Target, a lipocalin-like domain-containing protein from unclassified Flavobacteriaceae: MNIKYFFSILVILLSCNDSKKIDTNLLNGYWMIENVSRENEVFRLDNTTLVDFYKIKDYSGWRTKVKPLIDNSFRTSNNKVFIKIIKNEEKISLAIKTPWDNWEEELLKLDSISLILKIEDKIFRYIKIR

Starting nanobody, numbered sequentially along the chain: QVQLQQSGGGLVQAGGSLRLSCAASGRISDIFAFGWFRQAPGKEREFVGGIGTFLDSTTYADSVRGRFTISRDDAKATVYLQMNSLKPEDTAVYYCATSDDPRTVRSRALYGIWGQGTQVTVSS

Co-folded model of the target and the binder:
Amino acid sequence: MNIKYFFSILVILLSCNDSKKIDTNLLNGYWMIENVSRENEVFRLDNTTLVDFYKIKDYSGWRTKVKPLIDNSFRTSNNKVFIKIIKNEEKISLAIKTPWDNWEEELLKLDSISLILKIEDKIFRYIKIR
Amino acid sequence: QVQLQQSGGGLVQAGGSLRLSCAASGRISDIFAFGWFRQAPGKEREFVGGIGTFLDSTTYADSVRGRFTISRDDAKATVYLQMNSLKPEDTAVYYCATSDDPRTVRSRALYGIWGQGTQVTVSS
């Protein structure tokens, strides 16, 4: 058996295992969109003031749009979108449910400052602001 | 703080064409999608088509694909619905709407600002 093949197999297993660990509590808080990309196109959203607020407990919760105000408070909308976090061997997703429809947002990255979601052919990149 | 003003519509014979307009004013930078919806008598409001304000993302309901076209005029903050090959079953009140969420143009739940509605009647 070639040692080259043995080493390659080990690396693949470690990578898959690490990508499945997320702390869903990191979703809580306020996220501002930075850009959206699709294949060869990127759209920067530098001039928007819109922010998503997430309230997650365990593997469920909701998000809503909020508007930052001059005094560093937020004006909250009443339009909540309900979320269930679904986790399997291949991916972690936000399952979104509304009265009229549902969809999934694949969670590609979540740490203390970055949130990356994939929906169909688009990648949505957010930065935490609080 | 976005306002929508619809125009167009009316009565047309089957096979004919109409163009609807929807002009937005106010805080335009918060608009990430425009959507067209319709409601026929006795039916629920249904998605017709939508267009994102970035990445040229346009989507249509299966029932209108190939017959209806959405276009934008960014200078006028206006979106149009060109309706060709109209059928009696296209008879409805047509609504334009805007969304402040970039994630999808199909979901009614993301549309928070609605126009007043425009009647389209297609006679046989």
């Amino acid at each position: 058996m070639n040692i080259k093949y043995f080493f390659s197999i080990l690396v693949i297993l470690l990578s898959c295992n690490d990508s499945k660990k997320i702390d869903t509590n990191l979703l809580n808080g306020y996220w501002m969109i930075e850009n959206v990309s699709r294949e060869n196109e990127v759209f920067r959203l530098d001039n928007t003031t819109l922010v998503d607020f997430y309230k997650i407990k365990d593997y469920s919760g909701w998000r809503t749009k909020v508007k930052p105000l001059i005094d560093n408070s937020f004006r909250t909308s009443n339009n909540k979108v309900f979320i269930k976090i679904i986790k399997n061997e291949e991916k972690i997703s936000l399952a979104i449910k509304t009265p009229w429809d549902n969809w999934e947002e694949e969670l590609l990255k979540l740490d203390s400052i970055s949130l990356i979601l994939k929906i169909e052919d688009k990648i949505f990149r957010y930065i935490k602001i609080r | 703080q976005v306002q929508l003003q619809q125009s167009g519509g009316g009565l047309v014979q089957a096979g004919g064409s109409l163009r609807l307009s929807c002009a937005a004013s106010g805080r335009i930078s918060d608009i990430f999608a425009f959507g067209w919806f319709r409601q026929a008598p006795g039916k629920e409001r249904e998605f017709v088509g939508g267009i994102g304000t970035f990445l040229d993302s346009t989507t249509y309901a299966d029932s209108v694909r190939g017959r209806f076209t959405i276009s934008r005029d960014d200078a006028k903050a206006t979106v149009y619905l060109q309706m060709n090959s109209l059928k009696p079953e296209d008879t409805a009140v047509y609504y334009c709407a805007t969304s402040d969420d970039p994630r999808t143009v199909r979901s009614r739940a993301l549309y928070g600002i609605w126009g007043q509605g425009t009647q389209v009647t297609v006679s046989s």

All structures and binding changes here come from computational prediction, not measurement.

## F54Y + L55F

In the binder's CDR2, Phe54 rests against the target's Val36 and Phe43. Leu55 touches the same pair plus Ser37 and Glu41, and its backbone hydrogen-bonds to Arg38. Relative to the start, the edits are predicted to favor complex formation, and the variant becomes the working design.

Tyr54 keeps the old contacts, while Phe55 adds packing against target Arg38 and Lys122. Fuller coverage of this patch may explain the gain, though neither edit is tested alone.

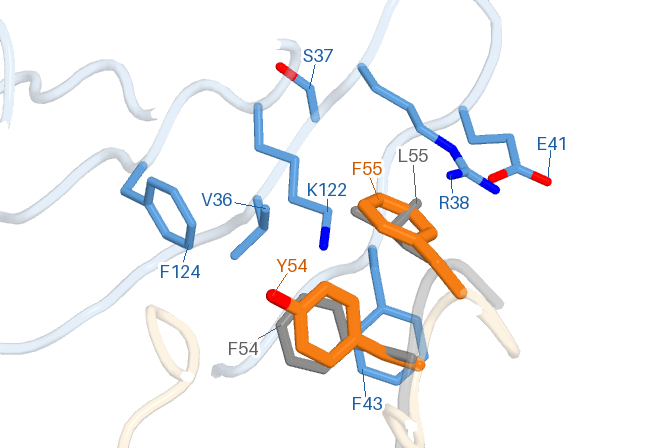
F54Y + L55F near target Val36, Arg38, Phe43 and Lys122, with old side chains gray, new ones orange and target residues blue. The close-ups each come from a single predicted structure, whose polar contacts are dashed; some don't hold up in repeat predictions, and the text doesn't count them.

## Y54H + R108L

Binder Tyr54 touches target Val36 and Phe43. In CDR3, Arg108 lies against target Trp100 and makes a backbone hydrogen bond to target Asp101. Predicted binding decreases sharply, and the edits are dropped.

His54 loses Val36, and Leu108 keeps Trp100 but not the hydrogen bond. The binder's Ala109 also loses its bond to target Asn79. A smaller, more polar ring probably covers the hydrophobic patch less well, but either edit could be responsible.

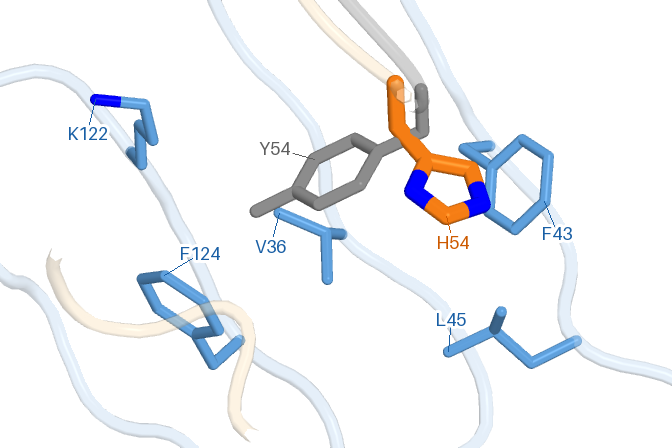
Y54H beside target Val36, Phe43 and Leu45.

## Y54F + R103Y

Binder Tyr54 sits on target Val36 and Phe43. CDR3's Arg103 forms salt bridges with target Asp52 and Glu105, hydrogen-bonds to target Tyr54 and Tyr126, and lies along Ile119 and Phe124. With these edits, the modelled complex is much weaker, so the working design stands.

The variant cannot be placed reliably on the target. Phe54 was tolerated in the starting design, which casts suspicion on R103Y: tyrosine has no positive charge to offer the two acids.

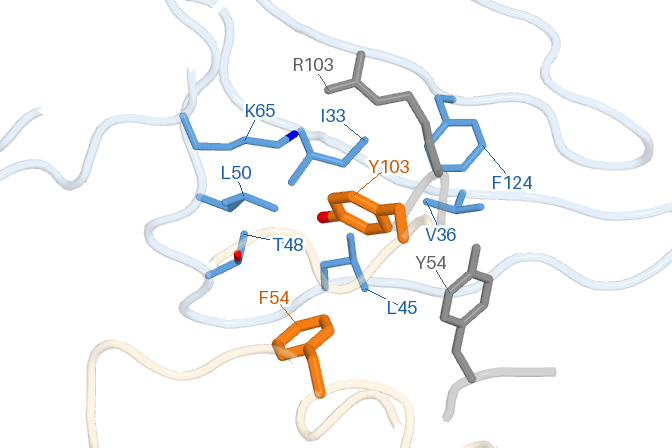
R103Y + Y54F with target Val36, Leu45, Leu50, Lys65 and Phe124.

## F32L + R108D

CDR1's Phe32 contacts target Leu45 and Thr48, while Arg108 meets target Trp100 and Asp101. The predicted verdict is a severely impaired binder, and neither edit is kept.

Leu32 trades Thr48 for Leu50. Asp108 leaves Trp100 and only grazes target Asp101, and neighboring Ala109 loses target Asn79 and Trp100. A short acid plausibly suits neither the aromatic surface nor the nearby negative charge, although F32L may contribute.

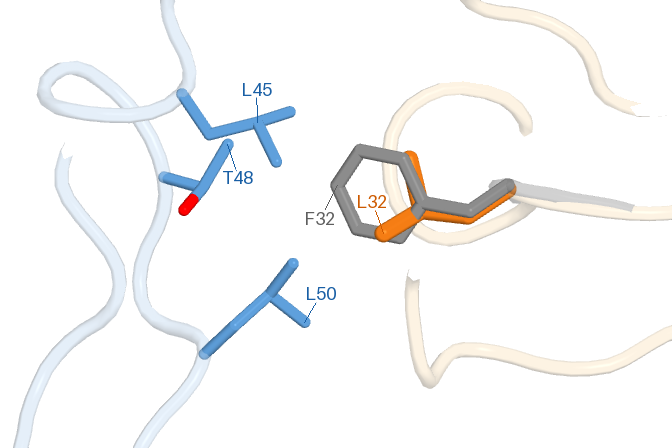
F32L among target Leu45, Thr48 and Leu50.

## D30S + F55L

CDR1's Asp30 lightly brushes target Thr48, Thr49 and Leu50, and Phe55 covers the patch around target Val36 and Phe43. The computed consequence is a large loss in complex formation, and the variant is set aside.

Ser30 finds no lasting partner. Leu55 retains target Arg38, Glu41 and Lys122 but loses Val36, Ser37 and Phe43. Leucine reached those in the starting design, so the loss may reflect the combination more than leucine itself.

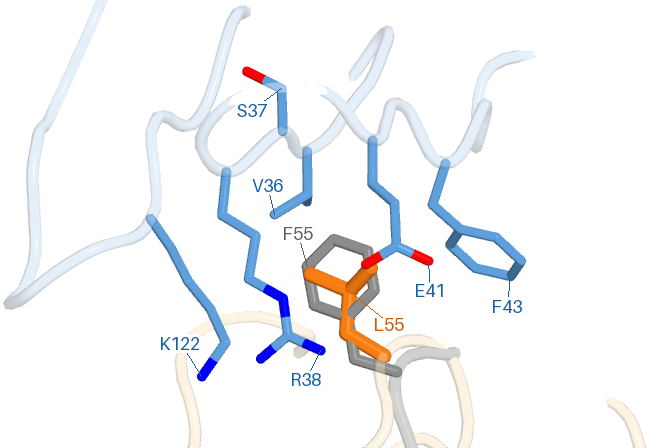
F55L near target Val36, Arg38, Glu41, Phe43 and Lys122.

## D100N + R108W

CDR3's Asp100 sits against target Leu50 and Lys65, and Arg108 against target Trp100. Set against the working design, the variant's predicted binding is far inferior, and it is discarded.

No trustworthy arrangement of the complex emerges, so contacts cannot explain the result. Removing a negative charge beside Lys65 and adding a bulky ring at 108 are both possible causes.

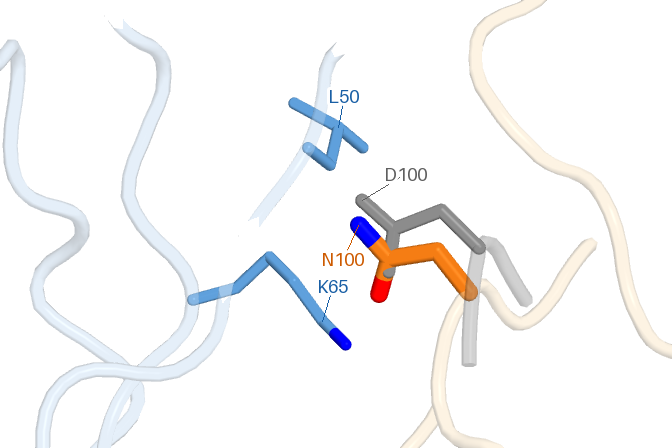
D100N beside target Leu50 and Lys65, with the variant laid onto the earlier design's pose.

## G52L + A109K

CDR2's Gly52 has no persistent target contact. CDR3's Ala109 touches target Thr98 and Trp100, and its backbone hydrogen-bonds to Asn79. In the model, the pair seems to favor complex formation, and both edits enter the working design.

Leu52 reaches target Lys122. Lys109 keeps alanine's contacts, adds packing with Asn79 and Val81, and gains hydrogen bonds to Asn79 and the Lys80 backbone. Lysine's long stem and polar tip likely suit this mixed surface, though the credit cannot be divided. Elsewhere, binder Asp30 gains hydrogen bonds to target Thr48 and Thr49, while Arg108 loses its backbone bond.

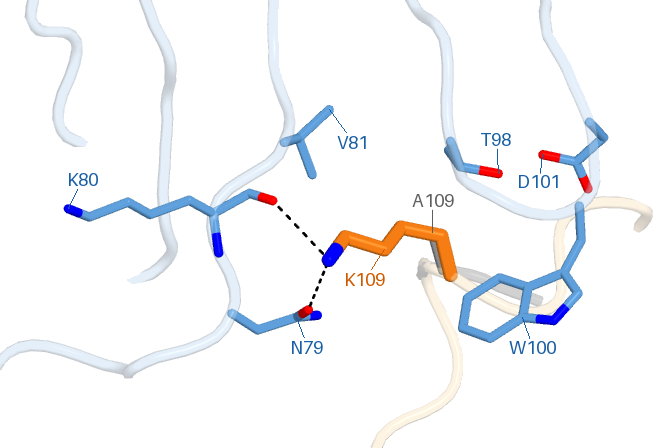
A109K among target Asn79, Lys80, Val81, Thr98 and Trp100.

## F32S + D101N

Binder Phe32 leans on target Leu45. The binder's Asp101, in CDR3, forms a salt bridge with target Lys65, close to the like-charged target Asp52. Expected binding falls steeply, and the working design is unchanged.

The model finds no dependable binding position. Asparagine would ease repulsion from Asp52 but forfeit the salt bridge, and serine offers little to Leu45. Either loss could matter.

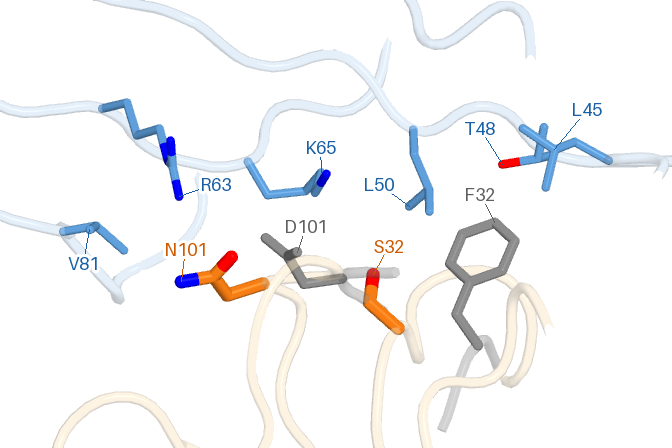
D101N + F32S near target Leu45, Thr48, Leu50 and Lys65.

## L52F + D100P

Binder Leu52 touches target Lys122, and Asp100 touches target Leu50 and Lys65. Once the edits are introduced, the predicted complex is far weaker, so neither is retained.

The placement is too uncertain to read contacts from. Proline removes the charge near Lys65 and may distort CDR3, while phenylalanine could crowd position 52.

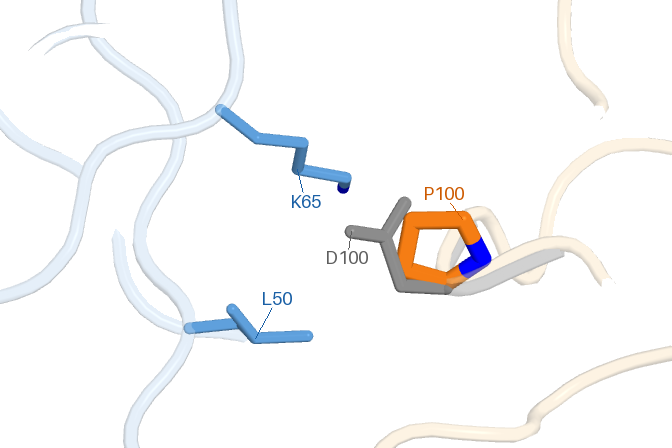
D100P beside target Leu50 and Lys65, with the variant overlaid on the earlier design's pose.

## Y54T + F55R

Binder Tyr54 and Phe55 together cover target Val36, Phe43 and Leu45, with Phe55 also reaching Arg38 and Lys122. The variant is predicted to be a greatly impaired binder and is not carried forward.

It settles into no convincing complex. Removing both rings probably strips away hydrophobic packing, and Arg55 would bring positive charge toward target Arg38 and Lys122.

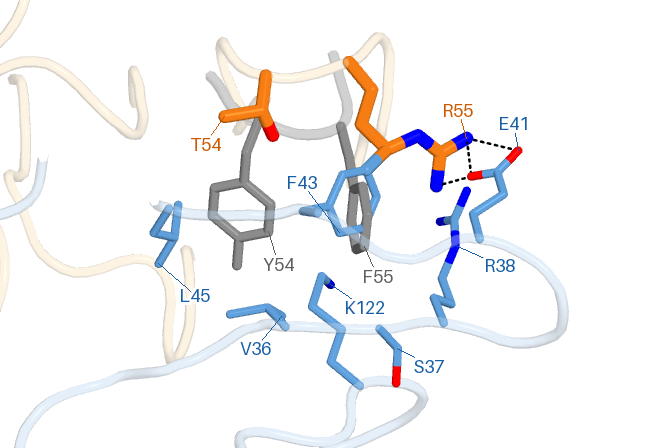
F55R + Y54T near target Val36, Arg38, Phe43, Leu45 and Lys122.

## F55M

Binder Phe55 contacts target Val36, Ser37, Arg38, Glu41, Phe43 and Lys122. The modelled consequence of this single edit is a gain in complex formation, and Met55 joins the working design.

Methionine gives up Ser37 and Glu41 but keeps the rest, and binder Asp56 gains a backbone hydrogen bond to target Arg38. Binder Asp30 loses its bond to Thr49. A flexible hydrophobic chain may let CDR2 settle better than a rigid ring does, suggesting that fit matters more here than breadth of contact.

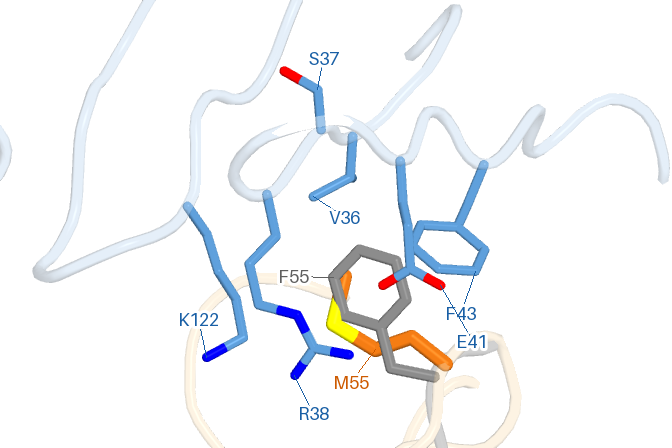
F55M beside target Val36, Arg38, Phe43 and Lys122.

## R103Q + R108M

Binder Arg103 pairs with target Asp52 and Glu105, despite the nearby positive charges of Arg63 and Lys65. Arg108 rests on target Trp100. Compared with the working design, computed binding is inferior, and the edits are dropped.

Gln103 hydrogen-bonds to target Arg63 and Tyr126 and still touches Ile119 and Phe124, but both salt bridges and the bond to target Tyr54 disappear. Met108 preserves the Trp100 contact, so the missing charge at 103 is the likelier cause.

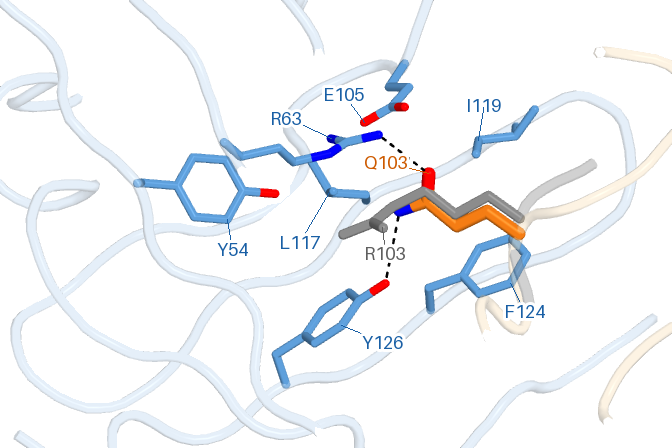
R103Q among target Tyr54, Arg63, Glu105, Ile119, Phe124 and Tyr126.

## F32L + M55F

Binder Phe32 meets target Leu45 and Thr48, and Met55 meets target Val36, Arg38, Phe43 and Lys122. The edits are predicted to disfavor complex formation, leaving the working design as it is.

Leu32 only skims target Leu45 and Leu50. Phe55 regains Ser37 and Glu41, but binder Asp56 loses its bond to Arg38. This agrees with the earlier preference for methionine, so the cost of F32L itself is unclear.

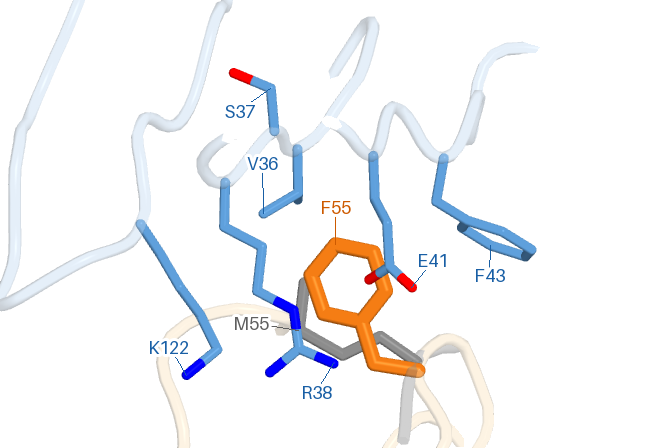
M55F near target Val36, Ser37, Arg38, Glu41 and Phe43.

## F32N + K109I

Binder Phe32 lies against target Leu45 and Thr48. Lys109 hydrogen-bonds to target Asn79 and Lys80 while touching Val81, Thr98 and Trp100. Predicted binding decreases, and the variant is not kept.

Asn32 makes only faint contact. Ile109 holds on to Val81, Thr98 and Trp100 but loses the hydrogen bonds, hinting that hydrophobic bulk alone cannot replace lysine. The weakened CDR1 contacts may share the blame.

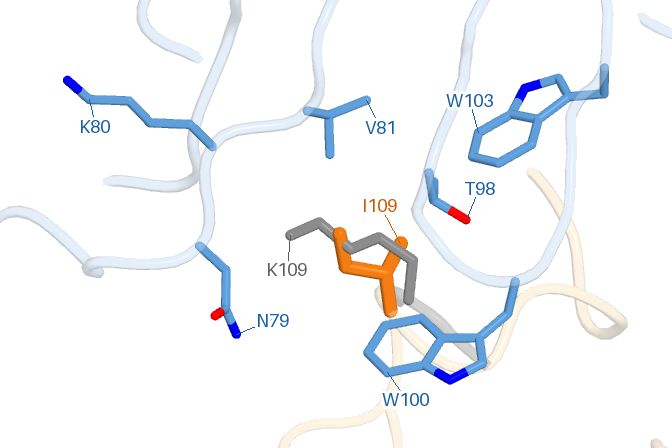
K109I beside target Asn79, Lys80, Val81, Thr98 and Trp100.

## D30G + K109G

Binder Asp30 hydrogen-bonds to target Thr48 and touches Leu50, while Lys109 stretches between target Asn79 and Trp100. With both edits, the modelled complex is weaker, and the working design stays.

Gly30 has no stable contact, and Gly109 scarcely reaches Asn79 and Trp100. Losing both side chains probably loosens two separate attachments.

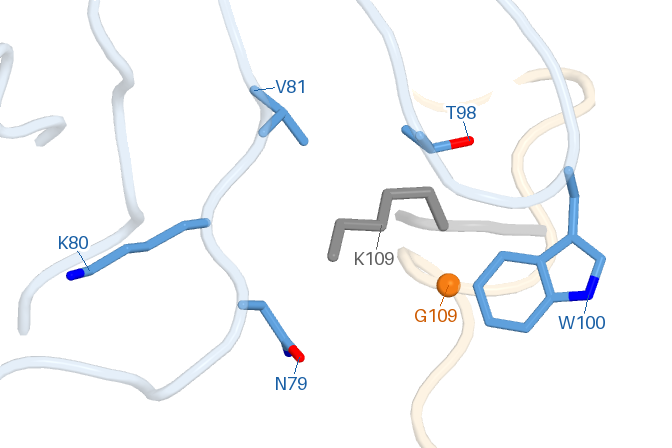
K109G near target Asn79, Val81, Thr98 and Trp100.

## What the predictions favor

The best design carries G52L + F54Y + L55M + A109K. It is predicted to bind far better than the start, with a confidently modelled interface.

Final sequence: QVQLQQSGGGLVQAGGSLRLSCAASGRISDIFAFGWFRQAPGKEREFVGGILTYMDSTTYADSVRGRFTISRDDAKATVYLQMNSLKPEDTAVYYCATSDDPRTVRSRKLYGIWGQGTQVTVSS

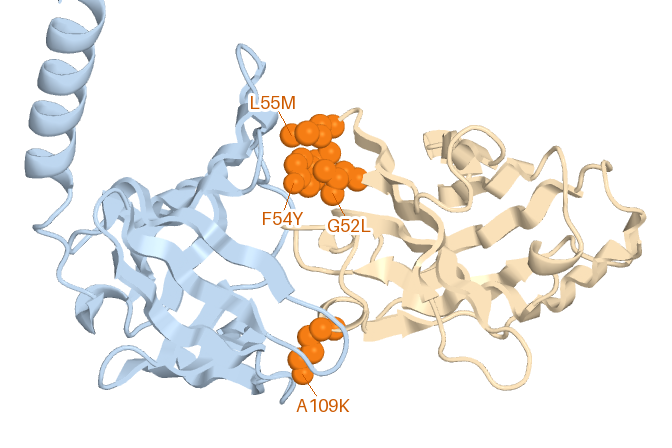
The final complex, with the target pale blue, the binder pale orange and side chains that differ from the start as orange spheres.

In CDR3, the predictions favor Arg103, whose charge meets target Asp52 and Glu105, and acids at binder positions 100 and 101 beside target Lys65. Position 108 appears to want a long side chain against target Trp100, and every replacement of its arginine came in a poorer variant. Position 109 suits lysine, which combines packing with hydrogen bonds to target Asn79 and Lys80. Binder Thr104, Ser107 and Leu110 contact target Trp103 but remain untested.

In CDR2, the target's Val36 and Phe43 patch favors an aromatic residue at 54 and flexible, hydrophobic methionine at 55, with Leu52 reaching target Lys122. In CDR1, Phe32 against target Leu45 and Asp30 bonded to Thr48 are favored.

The predictions argue against neutralizing the charges at binder positions 100, 101 and 103, putting an acid at 108, making 32 or 54 smaller and more polar, placing a positive charge at 55, or removing the polar tip at 109. Only the preference for methionine over phenylalanine at 55 rests on an isolated edit, and the rest is inferred from paired edits.